A helical minibinder against a NifU N-terminal domain protein

The surface covered by the binder spans a short helix, neighbouring loops and several strands, and mixes hydrophobic side chains with acidic ones. It belongs to a Desulfomicrobium protein containing a NifU N-terminal domain, from the NIF system of iron-sulfur cluster assembly. The binder, 76 residues long, meets it with two helices.

Target sequence: MSMTEEEFEILVFDPPHLGMPGRPSSCGRCENVEGFVEIFVTVEDGRIIDTGFLTNIPGDGLACASMCCEASVGLTLPEASALGEEACLDKLPSTARERMSRAGITELCLRAMEQALTGAAAGSS

Starting binder: KKKKKKKKKLAKKLRKIAAKLFRKLREPARKIKSNDKNGDPAERIIYRRQIYILFNQLWRLEKYEEKLVKKEEKEQ

Folding the sequences together gives this model.
């Protein structure tokens, strides 16, 4: 199930969802000593139709944010809010996941996503 | 041989990634130009940040390609 280290390097160079989506509904942004993560979601009819991210955390930060965004596309806001670390990062190599956890990158990405989803839900009420 | 075929596939994939990254620069560059003095400063900052990140990606890709060439030279 997990990708190889070579596949991980390709992911780092070409992470899906890097950049802003066309018409973001909400943005979450979190920082720690490693850097920042911004996550944007475009929501229509309570469903995430597009996502994007920006981060200055190279390698692991790019991969983690990318996978969180990828896991959430197509889901309703409640479904995306129910995603946890495993659902987002299950395809990544265990070595990368351990580094991300140790550096607080996983927590940073999940918090940024949670903020974006919360903002999108508040906007729709 | 097998090694040469794999390296050709990888080089082709890396060129595709570089082209994709260059294309991704067009939108934020256009947004910054259209959001001149009367644009939203916060939005402008985000687009500049996006450009910076994309250039860093291109730089990292270039360094990865250079590392692969050096590794190949040592194996000869």
């Amino acid at each position: 199930m997990s990708m190889t280290e070579e596949e991980f390097e390709i992911l780092v160079f070409d992470p899906p969802h890097l950049g802003m989506p066309g018409r973001p509904s909400s943005c979450g942004r979190c920082e720690n000593v490693e850097g920042f993560v911004e996550i944007f979601v475009t929501v229509e009819d309570g469903r995430i139709i597009d996502t994007g991210f920006l981060t200055n955390i190279p390698g692991d930060g790019l991969a983690c944010a990318s996978m969180c965004c990828e896991a959430s596309v197509g889901l309703t806001l409640p479904e995306a809010s129910a995603l946890g670390e495993e659902a987002c990062l299950d395809k990544l190599p265990s070595t990368a996941r351990e580094r991300m956890s140790r550096a607080g990158i996983t927590e940073l990405c999940l918090r940024a996503m949670e903020q974006a989803l919360t903002g999108a839900a508040a906007g729709s009420s | 041989k097998k090694k040469k075929k794999k390296k050709k596939k990888l080089a082709k994939k890396l060129r595709k990634i570089a082209a994709k990254l260059f294309r991704k620069l067009r939108e934020p560059a256009r947004k910054i130009k259209s959001n001149d003095k009367n644009g939203d400063p916060a939005e402008r900052i985000i687009y500049r940040r996006q450009i910076y990140i994309l250039f860093n990606q291109l730089w990292r890709l270039e360094k990865y390609e250079e590392k692969l060439v050096k590794k190949e030279e040592k194996e000869q």

All structures and outcomes here are computed, with a prediction rather than an assay deciding each verdict. In each round a script makes several mutations together in the template, the best design so far, so an outcome belongs to the whole set. Mutations always refer to the binder.

Round 1 concerns I17V, I46V, Y47R and L54M, and predicted binding worsens sharply. The variant has no reliable modelled position on the target, so only the old contacts offer clues. Binder Ile17 rests on target Ile10, Phe13 and Asp14, and binder Ile46 on target Met20. Valine is one carbon shorter and may loosen both patches. The other two positions only graze the target.

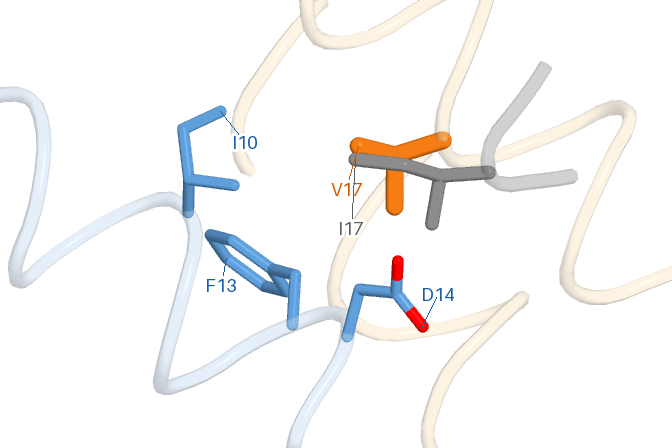
I17V beside target Ile10, Phe13 and Asp14, with the old side chain gray, the new one orange and the target's residues blue. Dashes in these pictures mark polar contacts in a single prediction; the discussion ignores those that don't recur across predictions.

With K13R, Q50L and Y64R in round 2, the binder is predicted to bind more avidly, and this variant becomes the template. Its Arg13 keeps the contact with target Ile10 and adds a salt bridge to Glu6. Binder Arg64 turns a hydrogen bond with target Glu9 into a salt bridge while still lying against Phe13. Binder Leu50 gives up a hydrogen bond to the backbone of target Met20, but adds Leu18 to its contacts with Gly19 and Leu54. Nearby, binder Ile46, Arg49 and Ile53 gain packing, though Lys24 loses a hydrogen bond. Positive charge facing the acidic helix and hydrocarbon facing the leucines both plausibly help.

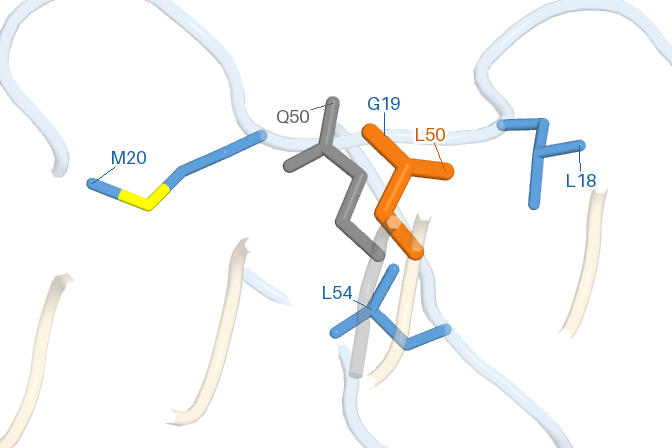
Q50L beside target Leu18, Gly19, Met20 and Leu54.

The L25Y, R48Q, Q57L and Q76M set of round 3 is likely a large setback, and no credible complex emerges. Of the residues replaced, only Gln57 has steady contacts, touching target Leu62 and hydrogen bonding to the backbone of Val12 and Phe13. Leucine cannot make those bonds and may leave the backbone groups without a partner.

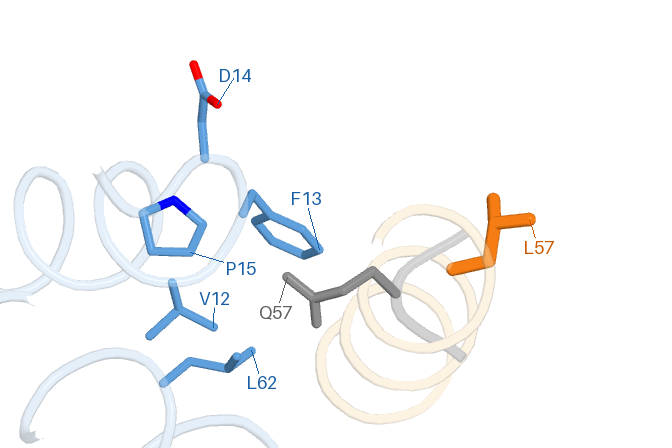
Q57L beside target Val12, Phe13 and Leu62.

The predicted effect of L14F, K24M and W59Q in round 4 is an improvement, and all three enter the template. Binder Leu14 touches target Phe13, whereas the larger phenylalanine lies on Glu9 and Ile10. Binder Met24 settles against target Leu18, which the lysine only brushes. Position 59 has no steady contact before or after, and binder Arg49 slips off target Leu54. Better hydrophobic coverage by the binder's first helix is a reasonable explanation.

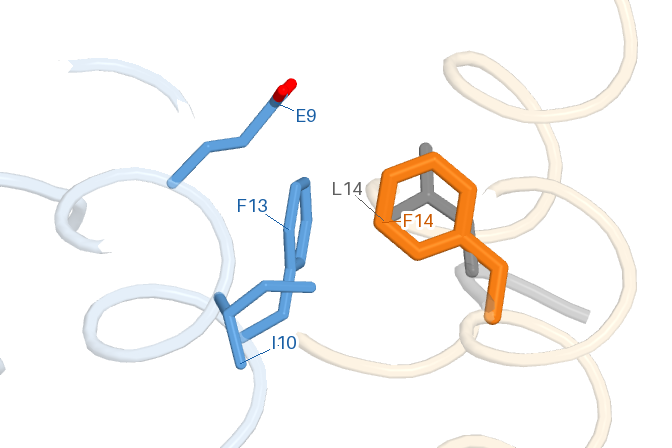
L14F beside target Glu9, Ile10 and Phe13.

In terms of predicted binding, round 5, with R13A, I17R, Y47F and I53V, is a long step backward. The prediction cannot place the variant with confidence. Alanine shortens a side chain that covers target Ile10, arginine brings charge beside Ile10 and Phe13, and valine trims the binder's contact with target Leu18, Leu54 and Thr55. Any of these could weaken the hydrophobic fit.

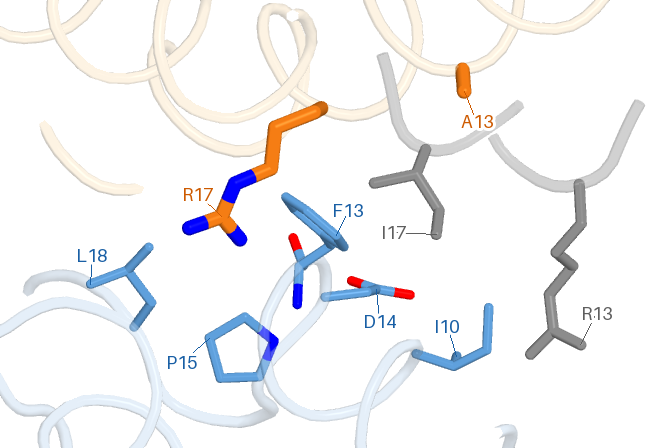
I17R and R13A, laid onto the template's pose, near target Ile10, Phe13 and Asp14.

Round 6 brings K1H, K6R and E43L, and modelled binding falls steeply, with no dependable arrangement of the pair. Binder Lys6 forms a salt bridge with target Glu6, which arginine could in principle keep, and the other two positions have no steady contact. The contacts do not explain this result.

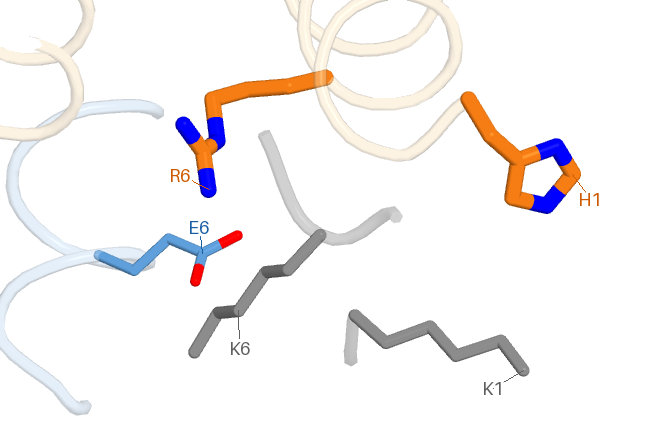
K6R and K1H, laid onto the template's pose, with target Glu6.

With F14R, I46V and R60Q in round 7, the binder is expected to bind much less avidly, and its placement becomes uncertain. All three replaced residues contribute packing: Phe14 on target Glu9 and Ile10, Ile46 on Met20 and Phe40, and Arg60 on Pro58. Arginine at 14 might pair with the glutamate, but seems a poor substitute for a ring against the isoleucine.

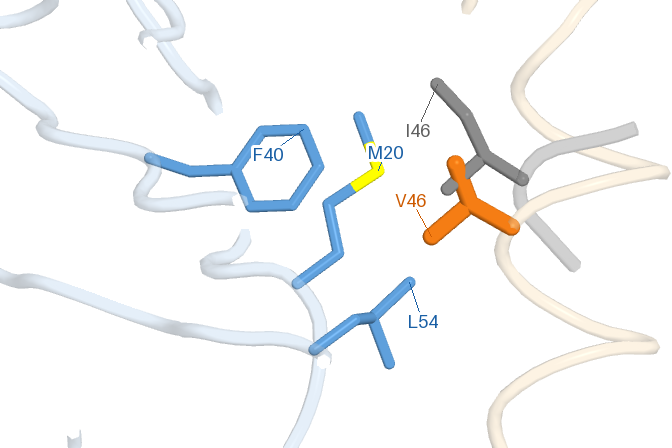
I46V beside target Met20, Phe40 and Leu54.

L10K, R13Q and R64E, in round 8, are likely a setback in the modelled complex. Binder Glu64 still touches target Phe13, but replaces the salt bridge to Glu9 with two neighbouring negative charges. Binder Gln13 keeps the contact with target Ile10, and Lys10 makes a new salt bridge to Glu9. Repulsion at position 64 is the most apparent cost, and the new bridge does not seem to repay it.

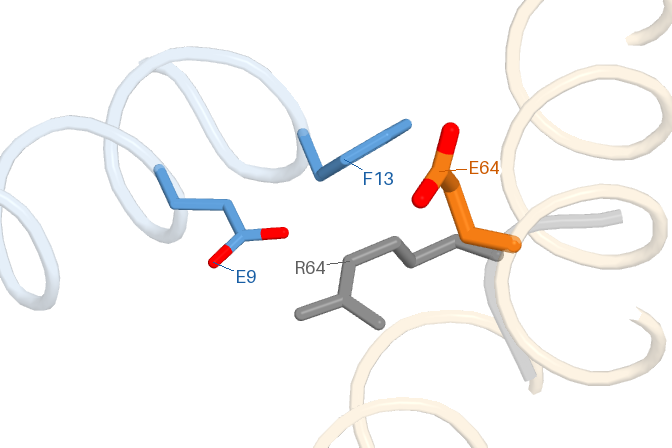
R64E beside target Glu9 and Phe13.

The computed effect of L54A, R60Q and L61Q in round 9 is a large reduction in binding. No trustworthy complex results. Binder Leu61 lies against the ring of target Phe13, and Arg60 against Pro58, so the two glutamines probably offer less nonpolar surface to both. Binder Leu54 hardly reaches target Leu18.

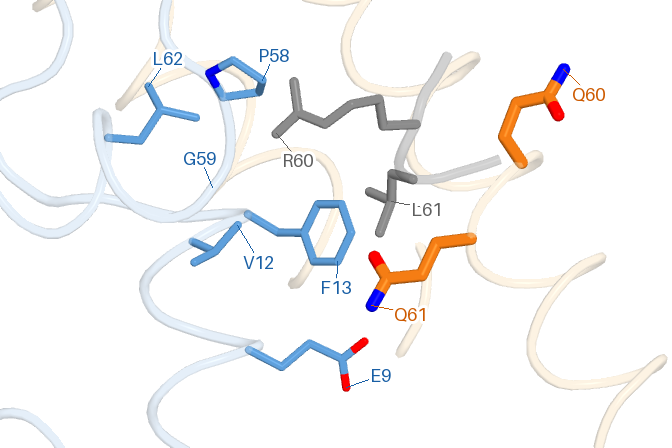
R60Q and L61Q, laid onto the template's pose, near target Phe13, Pro58 and Leu62.

In predicted binding, K6R, M24R, L50A and Q76A leave round 10 far behind the template, without a settled position on the target. Binder Met24 and Leu50 both cover target Leu18, and Leu50 also reaches Gly19 and Leu54. Charging one and truncating the other could expose this hydrophobic patch.

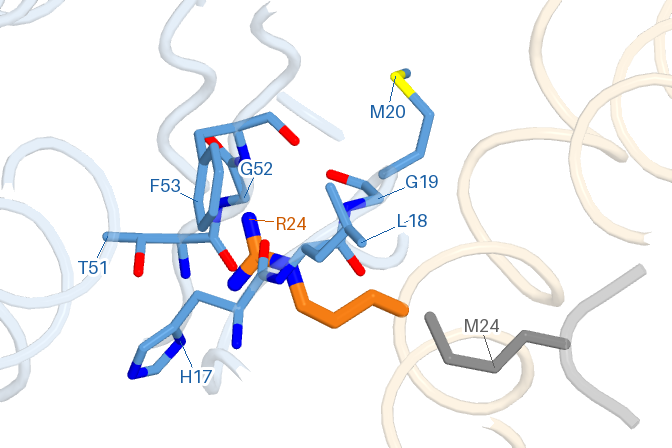
M24R, laid onto the template's pose, near target Leu18, Gly19 and Met20.

Round 11 concerns F14V, K20Y, L54Y and L61Y, and predicted binding worsens greatly. Again the complex is poorly defined. Tyrosine cannot keep the salt bridge from binder Lys20 to target Asp14, and valine offers target Glu9 and Ile10 less surface than phenylalanine does. The tyrosines at 54 and 61 may also be too bulky beside target Leu18 and Phe13.

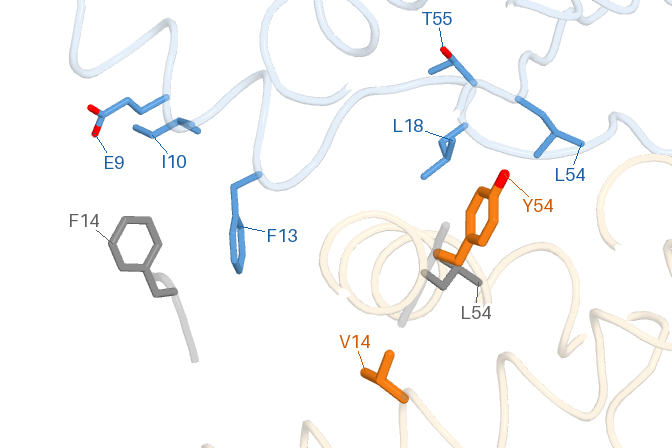
L54Y and F14V near target Glu9, Ile10, Phe13 and Leu18.

With R13I, L54Y and R60V in round 12, the binder may well bind far less avidly, as the model finds no convincing way to seat it. The long arginines at 13 and 60 reach target Ile10 and Pro58. Their shorter, branched replacements may not, and they also remove positive charge near an acidic surface.

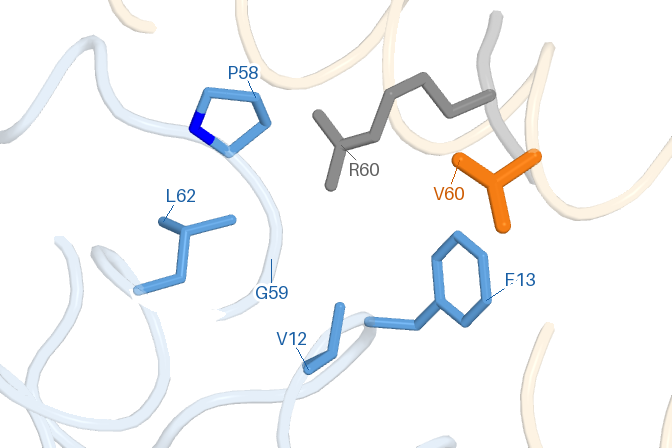
R60V, laid onto the template's pose, near target Phe13, Pro58 and Leu62.

P28A, Y47F, Q57N and E65I, in round 13, are a predicted improvement and are carried into the template. Binder Asn57 keeps the hydrogen bonds to the backbone of target Val12 and Phe13 and now also packs against Phe13. Binder Phe47 rests on target Met20, which the tyrosine scarcely touches. Positions 28 and 65 make no steady contact, though replacing proline may steady the first helix. Elsewhere, binder Phe14 gains target Phe13, Glu43 gains Met20 and Arg49 regains Leu54, while binder Phe14 and Ile17 leave target Ile10 and Met24 leaves Leu18. Y47F also appears in round 5, so it does not ensure a gain by itself.

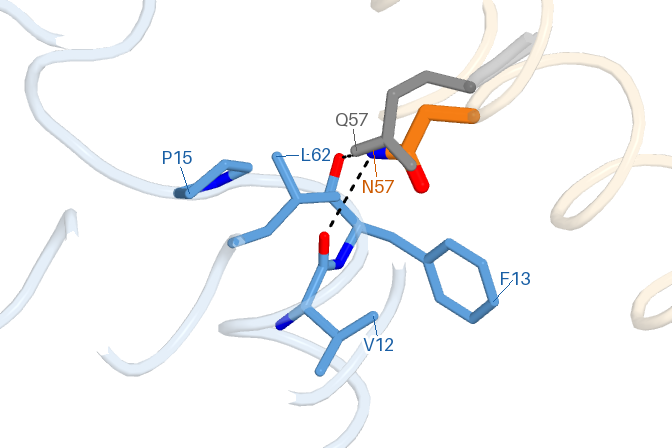
Q57N beside target Val12, Phe13, Pro15 and Leu62.

The predicted effect of E43L, I46V and N57I in round 14 is a severe reduction, with no reliable complex. Isoleucine, like leucine before it, lacks the amide that bonds to the backbone of target Val12 and Phe13. The other two mutations alter the binder's packing on target Met20 and may add to the loss.

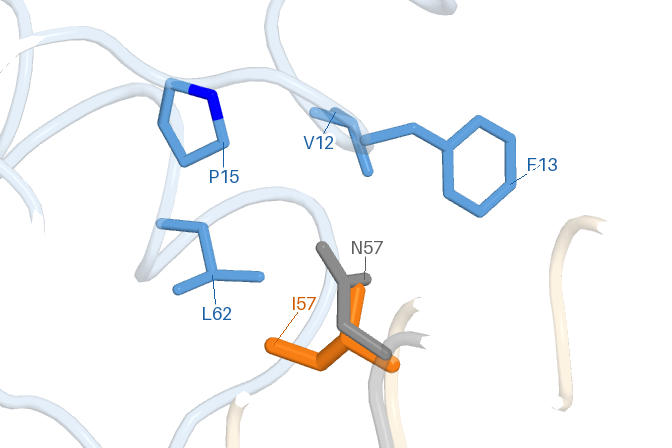
N57I, laid onto the template's pose, near target Val12, Phe13 and Leu62.

In terms of modelled binding, F14K, I17N, L50Y and N57Y in round 15 are a major step backward, and the binder's position is left unresolved. Polar residues replace two hydrophobic ones that cover target Phe13. The tyrosines probably crowd sites that fit leucine and asparagine, and a ring with a distant hydroxyl is unlikely to reproduce the amide's backbone bonds.

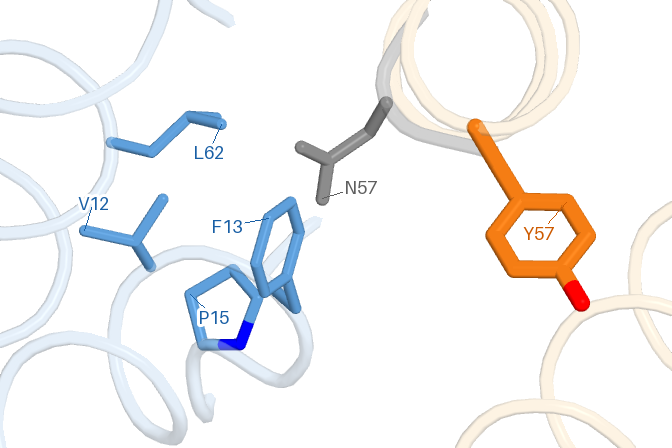
N57Y, laid onto the template's pose, near target Val12, Phe13 and Leu62.

Round 16 brings K6R, K16R and N57I, and predicted binding drops sharply, with no credible placement. Both lysine mutations preserve charge at positions with little or no contact. Losing the hydrogen bonds of binder Asn57 is the likeliest cause, although every variant carrying K6R also fares badly.

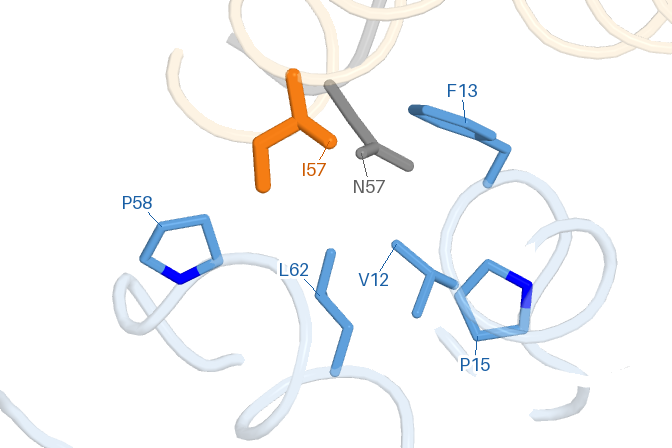
N57I, laid onto the template's pose, near target Val12, Phe13, Pro15 and Pro58.

The best design overall comes from round 13. It carries K13R, L14F, K24M, P28A, Y47F, Q50L, Q57N, W59Q, Y64R and E65I, ranks far above the start in predicted binding, and has a confidently modelled interface.

Final binder: KKKKKKKKKLAKRFRKIAAKLFRMLREAARKIKSNDKNGDPAERIIFRRLIYILFNNLQRLEKRIEKLVKKEEKEQ

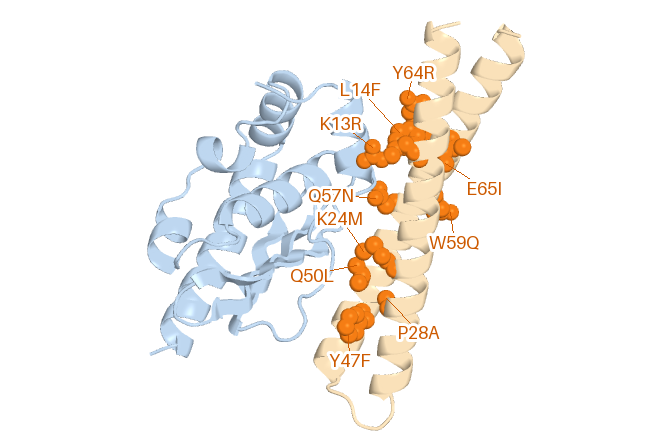
The whole final complex, with the target pale blue, the binder pale orange and side chains that differ from the start as orange spheres.

The predictions favor two hydrophobic patches, bearing in mind that no mutation is tested alone. Binder Phe14, Ile17 and Leu61 surround target Phe13, while binder Ile46, Phe47, Leu50 and Ile53 cover the area formed by target Leu18, Met20, Phe40 and Leu54. Binder position 57 appears to need an amide, asparagine or glutamine, for the backbone of target Val12 and Phe13. Around the edges, the models favor long, positive side chains: binder Lys20, Arg49 and Arg64 pair with target Asp14, Glu38 and Glu9, and binder Arg13 and Arg60 lie on target Ile10 and Pro58. The predictions argue against shrinking or charging the binder's hydrophobic contacts, crowding them with tyrosine, removing the amide at 57, or placing an acid opposite target Glu9.